The target is the N-terminal domain of a glutathione S-transferase from Gammaproteobacteria.

Target sequence: MADLNALSLYHKEHCPFCHKVRAVMTELKLDIPLVDMNANAEEWQRLQSEGGKGMVPCLRIDQGGETQWMYESDDIIEYLRDNFA

Starting nanobody, numbered sequentially along the chain: QVQLVESGGGLVQAGGSLRLSCAASGSTSRIELMGWYRQAPGKQRDFLAVIARGGSTYYADSVKGRFTISRDNAKNTAYLQMNSLKVEDTAVYYCAAGYGRYYDLDYWGQGTQVTVSS

Folding the sequences together gives this model.
């Protein structure tokens, strides 16, 4: 079961595909925390090491004591629409 | 290693049209994305449109239907056709370019002023 409180979006402000995901969040009225890679060096390192890629956008999903890292803006959008539309 | 030069800005009446160009020079073979942003005085820089080398586009909702991005890969040039201009479109327009669809746009032009008068 998808839980909005389990989500955060790793992003950069001017990344076009990050903008694409944030636009869907606005459309669906989802208040998902944004983790800005330019402002958070520790979280940038975490994305690279734990997520496996230093790429944004990436949706972090924390559930059941485990973290899933979902890359690709279109996959993230599909997930958000399937679970919170 | 990439330089971007915008052109085509100026003064235009509301309801009018304007076409911006952005020429890239330098190490252009690695450029995947070209895009347009704008910044009005006292506001944050806003995303408008992006186009991939293969022609795929994405637009901000605020300009969809009025603005069209295109590119000529042989000339390493992107264009922004702006129709039905409104006073609120007044801003400095910036071209940007980057190497991958998953990365931020790394290269920015100097900007060109667009002023829409009523």
């Amino acid at each position: 079961m998808a839980d909005l409180n389990a989500l955060s979006l790793y992003h950069k402000e001017h990344c076009p595909f990050c903008h694409k995901v944030r636009a869907v969040m606005t459309e669906l009225k989802l208040d998902i925390p944004l983790v800005d890679m330019n402002a958070n060096a520790e979280e940038w390192q975490r994305l690279q090491s734990e997520g496996g890629k230093g790429m944004v956008p990436c949706l972090r999903i924390d559930q059941g004591g485990e973290t899933q890292w979902m890359y690709e803006s279109d996959d993230i959008i599909e997930y958000l629409r399937d679970n919170f539309a | 290693q990439v330089q971007l030069v915008e052109s085509g800005g100026g003064l235009v009446q509301a309801g009018g049209s304007l076409r911006l160009s952005c020429a890239a020079s330098g190490s252009t073979s690695r450029i995947e994305l070209m895009g347009w942003y704008r910044q009005a005085p006292g506001k944050q820089r806003d995303f408008l449109a992006v186009i991939a080398r293969g022609g795929s586009t994405y637009y901000a909702d605020s300009v969809k239907g009025r603005f069209t991005i295109s590119r000529d890969n042989a000339k390493n040039t992107a264009y922004l056709q702006m129709n039905s201009l409104k006073v609120e479109d007044t801003a400095v327009y910036y071209c940007a370019a980057g190497y991958g669809r998953y990365y931020d746009l790394d290269y920015w032009g100097q900007g060109t002023q667009v002023t829409v008068s009523s």

All structures and binding outcomes here are computed, and none has been measured.

Problem: What does the mutation L33E, in CDR1, do to the starting nanobody?

Solution: The mutant is predicted to bind far worse, and the starting design remains the running best. L33 rests against the target's F17, whereas with glutamate no reliable binding arrangement emerges. A carboxylate is probably costly to bury beside an aromatic ring.

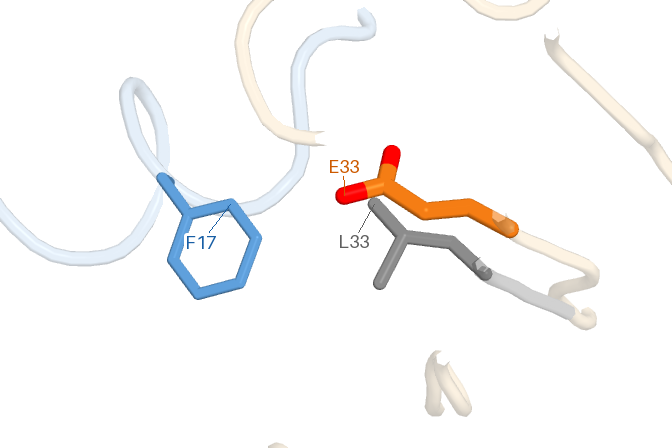
L33E near target F17, with the old side chain gray, the new one orange and target residues blue. Throughout, dashed lines are the polar contacts of just the one model drawn; only those that persist from model to model count as bonds in the text.

Problem: How does the starting design respond to G100D in CDR3?

Solution: The mutation is computed to be favorable and joins the running best. Neither glycine nor aspartate holds a steady contact with the target, so contacts do not explain the gain. Aspartate may restrict the loop's flexibility.

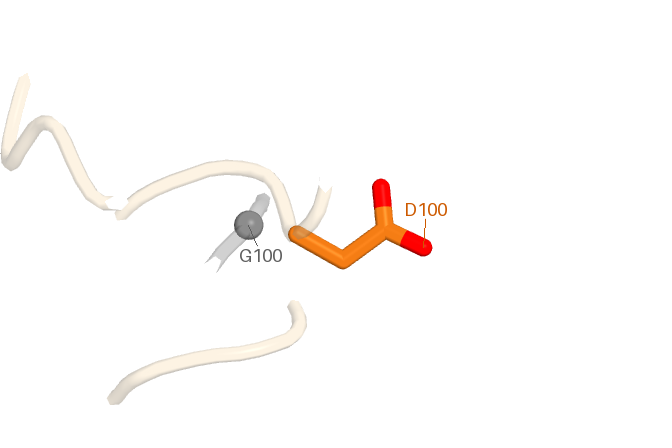
G100D, with no target residue close enough to draw.

Problem: What happens when S29E in CDR1 is combined with A52L in CDR2?

Solution: This mutant outperforms the running best in silico by a wide margin, and both mutations are carried forward. Position 29 makes no lasting contact before or after, but L52 reaches target F17, which alanine did not. The binder's L33 shifts from F17 to target P16, and its L105 gains a backbone hydrogen bond with target H14. Fuller nonpolar cover is a plausible benefit, though neither mutation is tested alone.

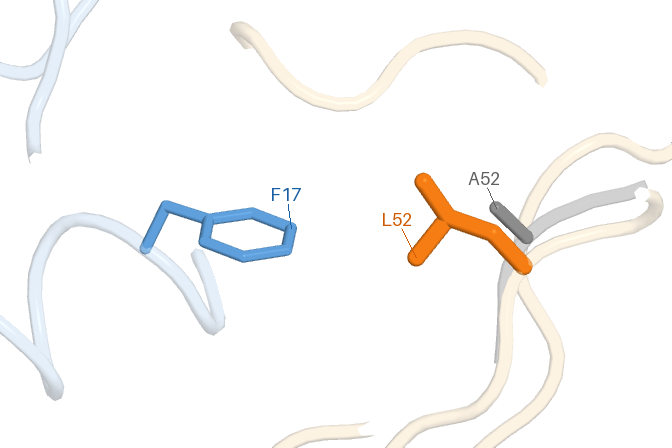
A52L beside target F17.

Problem: How does a mutant carrying Y58V in CDR2 and R101V in CDR3 fare?

Solution: It is predicted to bind far worse and is discarded. Y58 lies against target H19 and K20, hydrogen bonding to H19 and the K20 backbone, while R101 leans on target F17. Valine has neither their reach nor their polar groups, and the mutant finds no dependable placement on the target. The damage cannot be divided between the mutations.

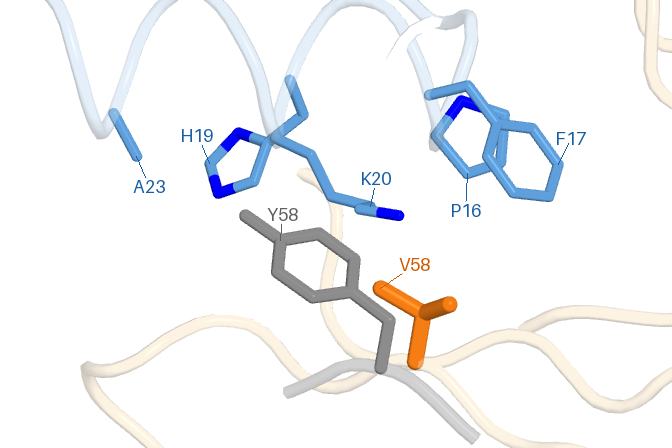
Y58V with target P16, F17, H19, K20 and A23.

Problem: What is the effect of D104E, which lengthens an acidic CDR3 side chain?

Solution: It is computed to be strongly unfavorable, so aspartate stays. D104 nestles against target K12 and H14 and hydrogen bonds to N38 and the backbone of H14 and C15. Glutamate keeps only the K12 contact, and the binder's Y102 loses its backbone bond to target V56. With the charge unchanged, the likely cause is a carboxylate pushed out of register with its partners.

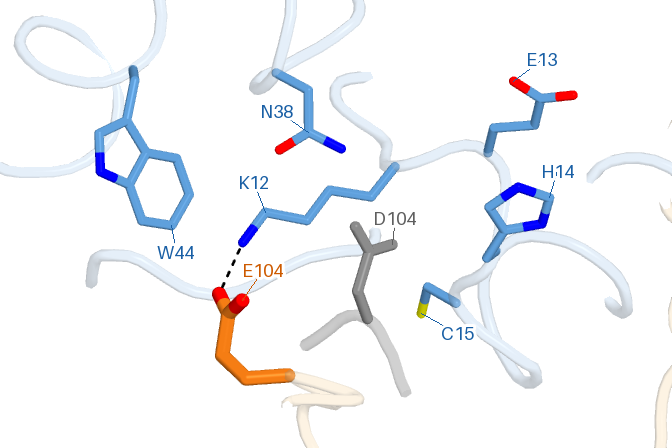
D104E among target K12, E13, H14, C15, N38 and W44.

Problem: What follows from making Y102F and L105F together in CDR3?

Solution: The pair underperforms in silico and is not kept. F102 preserves tyrosine's contacts with target M55 and E72 and its backbone bond to V56, but lacks the hydroxyl to bond with E72. F105 still touches target P16 but loses leucine's backbone bond with H14. The binder's Y103 gains contact with target W44, evidently without compensating. Either mutation could be responsible.

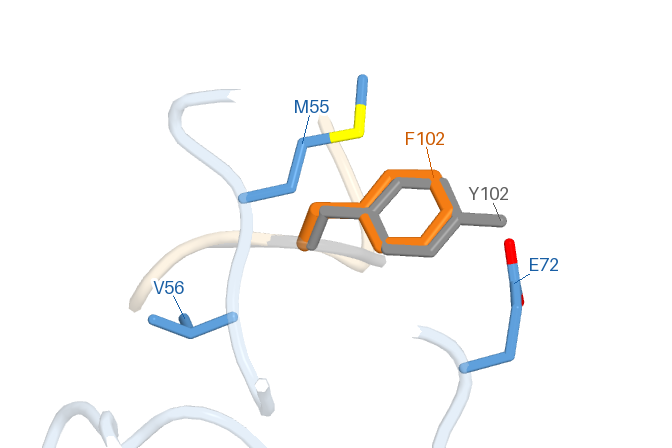
Y102F with target M55, V56 and E72.

Problem: What does R101S do on its own?

Solution: Predicted binding is far worse, and arginine is retained. Serine gives up the contact with target F17 and makes no steady replacement. The binder's L33 also leaves target P16, and its D104 loses both packing and a hydrogen bond at target H14. Arginine's long, positively charged side chain suits an aromatic partner and may help hold the surrounding interface in place.

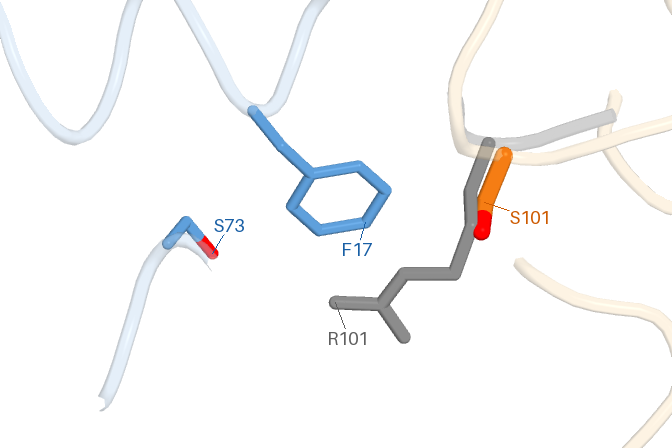
R101S with target F17 and S73.

Problem: How does Y99E in CDR3 compare with the running best?

Solution: It performs about the same in silico, and the running best keeps tyrosine. Neither residue engages the target consistently, which may be why the position tolerates exchanging a ring for a negative charge.

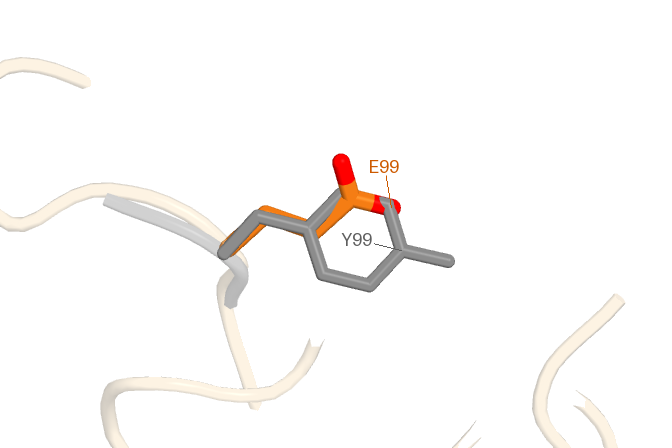
Y99E, with no target residue near enough to show.

Problem: What happens with Y102R, at the position facing the target's acidic E72?

Solution: The mutant underperforms badly in silico and is dropped. Arginine keeps the M55 contact and V56 backbone bond on the target, but loses E72 despite the opposite charge. In the binder, Y103 trades its bond to the target's G54 backbone for contact with M55, and D104 and L105 lose their bonds to the H14 backbone. Complementary charge seems insufficient without a suitable shape.

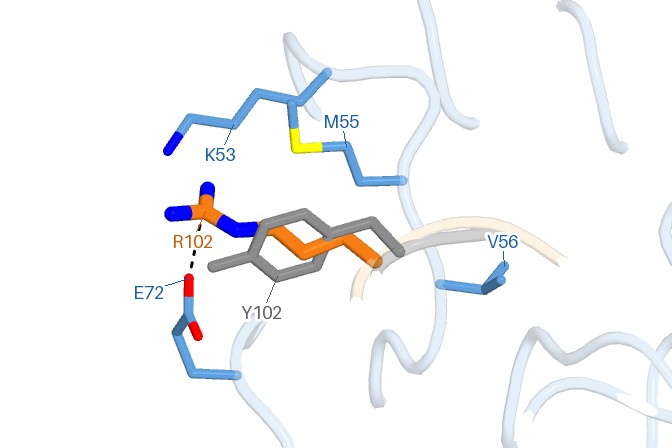
Y102R with target K53, M55, V56 and E72.

Problem: And Y102N, which puts a small polar residue there?

Solution: Y102N is computed to be unfavorable, so tyrosine remains. Asparagine touches target M55 but loses E72 and the V56 backbone bond, presumably being too short to stand in for the ring and hydroxyl. Framework R45 of the binder gains contact with target H14, but L33 leaves target P16, and D104 loses its bonds to N38 and the H14 backbone.

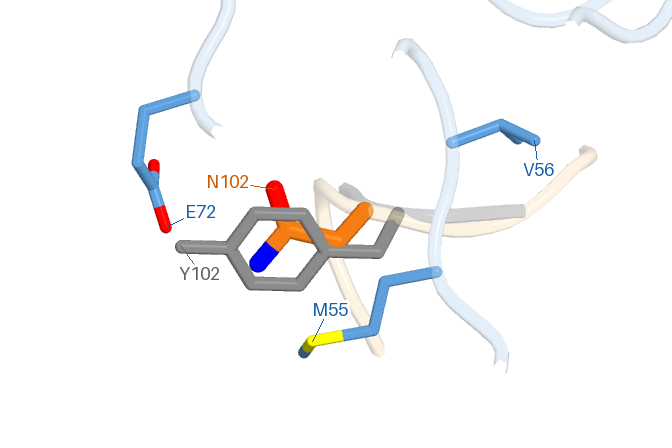
Y102N with target M55, V56 and E72.

Problem: What comes of L33G, which removes a CDR1 side chain?

Solution: This mutant is predicted to bind much worse and is set aside. Glycine loses leucine's contact with target P16. The effects extend to CDR3, where D104 and L105 lose their bonds to the target's H14 backbone, and D104 also releases N38. Taken with L33E, this suggests that the position needs nonpolar bulk.

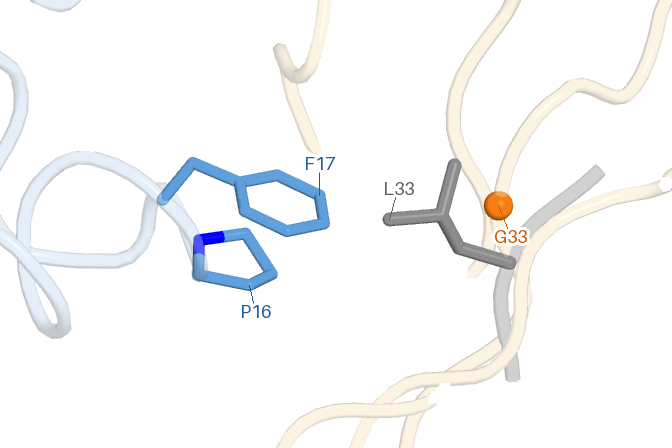
L33G with target P16 and F17.

Problem: How does the design respond to D104Q, which swaps an acid for a longer, neutral amide?

Solution: It underperforms severely in silico, and D104 stays. Glutamine hydrogen bonds to target K12 in place of aspartate's network with H14, C15 and N38. The binder's L33 loses target P16, and L52 and R101 lose F17, although R45 picks up H14 and Y103 picks up F17. Since glutamate is also unfavorable, aspartate's short reach appears important for seating the binder.

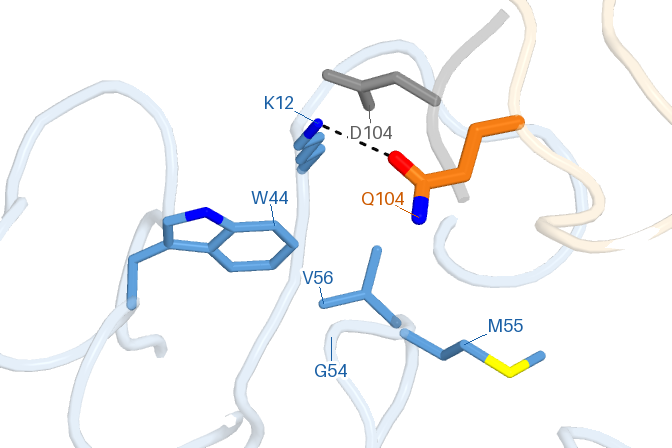
D104Q, with the old binder laid onto the new pose, near target K12, W44, G54, M55 and V56.

Problem: What if Y102F is paired with Y103R in CDR3?

Solution: The combination is predicted to bind worse, and neither mutation is kept. F102 again retains everything except the hydrogen bond to target E72. R103 loses tyrosine's bond to the target's G54 backbone and only grazes C15, P16 and V56, while the binder's L105 loses its backbone bond to H14. The missing hydroxyl at 102 is a suspect in both Y102F mutants, but neither isolates it.

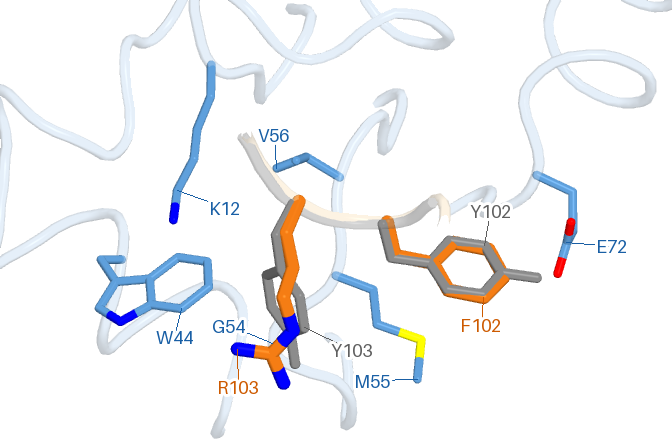
Y102F and Y103R with target K12, W44, G54, M55, V56 and E72.

Problem: What does R101F do, placing an aromatic residue at the position that meets target F17?

Solution: The computed effect is strongly unfavorable, so R101 stays. Phenylalanine does not stack on F17 or settle against any other target residue, and the binder's L105 loses its backbone bond with target H14. As neither serine nor phenylalanine substitutes, arginine's reach, flexibility or charge probably matters more than bulk alone.

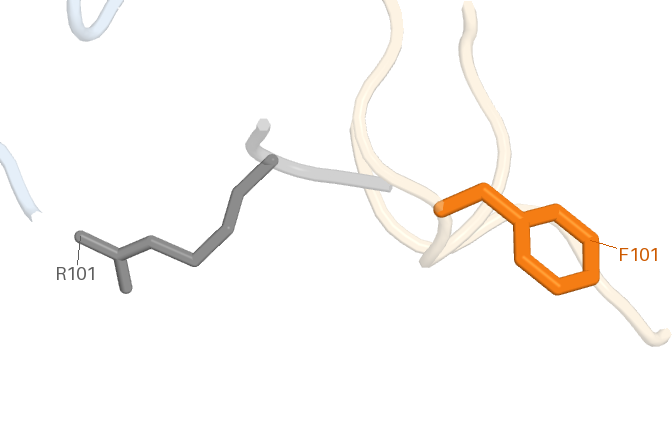
R101F, with the old binder laid onto the new pose and no target residue close enough to draw.

Problem: What is the result of L105P in CDR3?

Solution: The mutant is predicted to bind better and becomes the running best. Proline gives up leucine's contact with target P16 and backbone bond with H14, and lies against H14 instead. The binder's V50 gains contact with target F17, and its Y103 with W44. Proline may stiffen the loop in a suitable shape, outweighing the lost hydrogen bond.

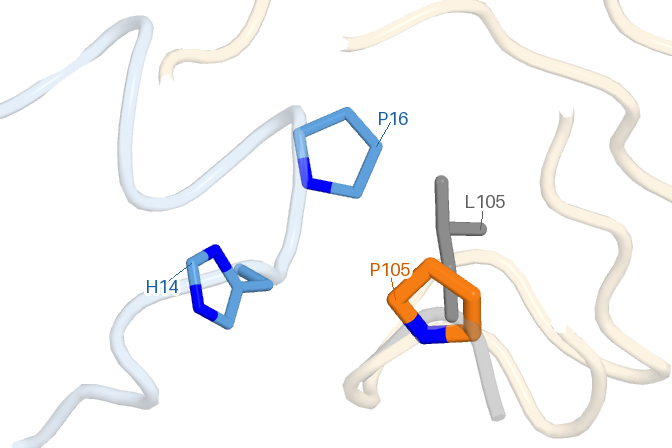
L105P with target H14 and P16.

Problem: With P105 in place, how does Y102I fare?

Solution: It is computed to be highly unfavorable and is rejected. Isoleucine holds on to target M55 but loses E72 and the V56 backbone bond. The binder's L33, V50 and Y103 also separate from target P16, F17 and W44, respectively. Isoleucine offers E72 no hydrogen bond, and its branching near the backbone may further disturb the loop.

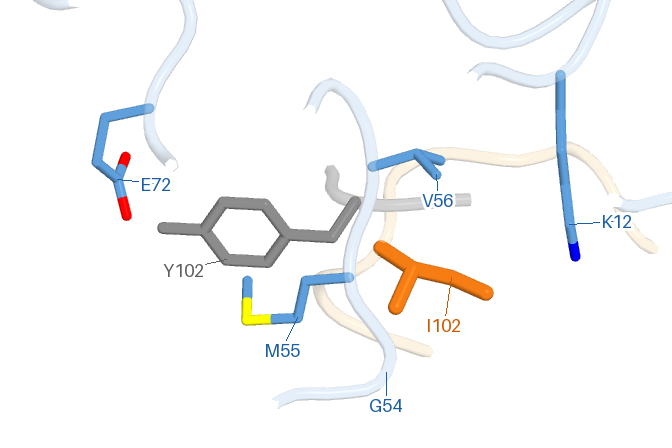
Y102I with target K12, G54, M55, V56 and E72.

Problem: What happens when CDR2 carries L52R?

Solution: The mutant falls far behind the running best in silico, so leucine stays. Arginine still touches target F17, but its neighbors rearrange. The binder's L33 moves from target P16 to F17, V50 loses F17, Y58 loses its bond to the K20 backbone, and Y103 gains M55. A long, charged side chain probably disrupts this nonpolar cluster, even though arginine suits F17 from position 101.

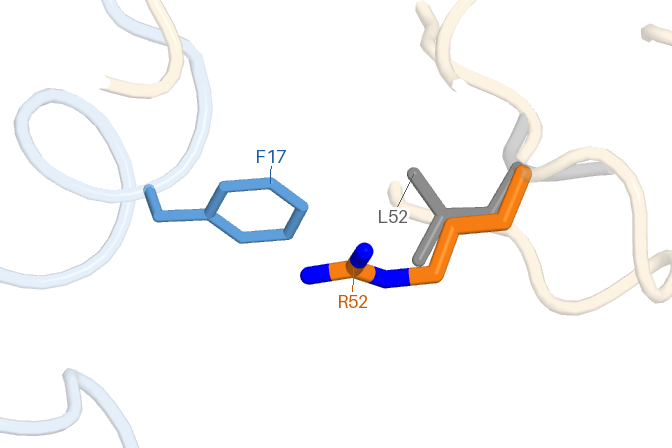
L52R beside target F17.

Problem: What is the effect of Y102M, a flexible nonpolar replacement?

Solution: Predicted binding is worse, and the running best is unchanged. Methionine preserves the contact with target M55 and the V56 backbone bond but loses E72 entirely, while the binder's L33 slips off target P16. Every replacement tried at 102 loses the E72 hydrogen bond, which suggests that tyrosine's value lies in combining packing with a well-placed hydroxyl.

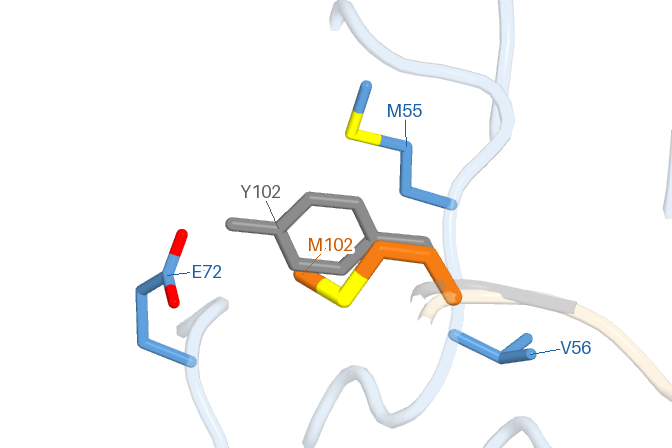
Y102M with target M55, V56 and E72.

The best design overall carries S29E, A52L, G100D and L105P. It is predicted to bind far better than the starting nanobody, with a confidently modelled interface.

Final sequence: QVQLVESGGGLVQAGGSLRLSCAASGSTERIELMGWYRQAPGKQRDFLAVILRGGSTYYADSVKGRFTISRDNAKNTAYLQMNSLKVEDTAVYYCAAGYDRYYDPDYWGQGTQVTVSS

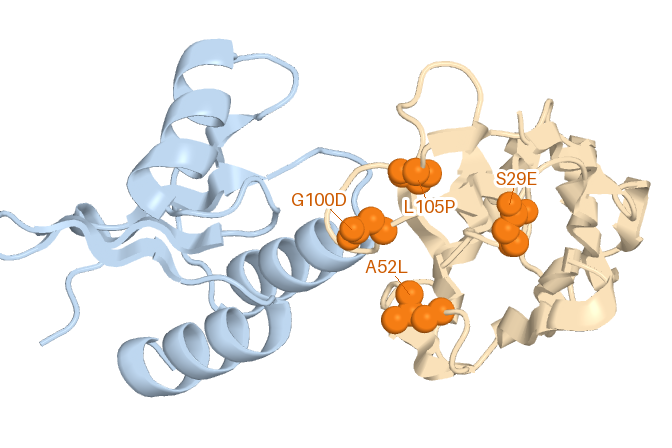
The final complex, with the target pale blue, the binder pale orange and side chains that differ from the start as orange spheres.

The predictions favor a binder that covers the target's helical P16 and F17 with nonpolar side chains, here L33, V50 and L52, while R101 also rests on F17. The binder's F47 and Y58 extend this cover to target H19, with Y58 hydrogen bonding to H19 and the K20 backbone.

At the target's loops, they favor precise geometry. Binder position 104 calls for a short aspartate to bond with target N38 and the H14 and C15 backbone. Position 102 calls for tyrosine, spanning target M55 and E72 while its backbone pairs with V56. The binder's Y103 meets target W44 and G54, and proline at 105 joins framework Y37 and W108 around target H14.

The models argue against glutamate or glycine at 33, arginine at 52, a longer side chain at 104, and every replacement tried for R101 or Y102. Similar chemistry or opposite charge alone is a poor guide here, because the favored side chains also fit in length and shape and leave their neighbors' contacts largely intact.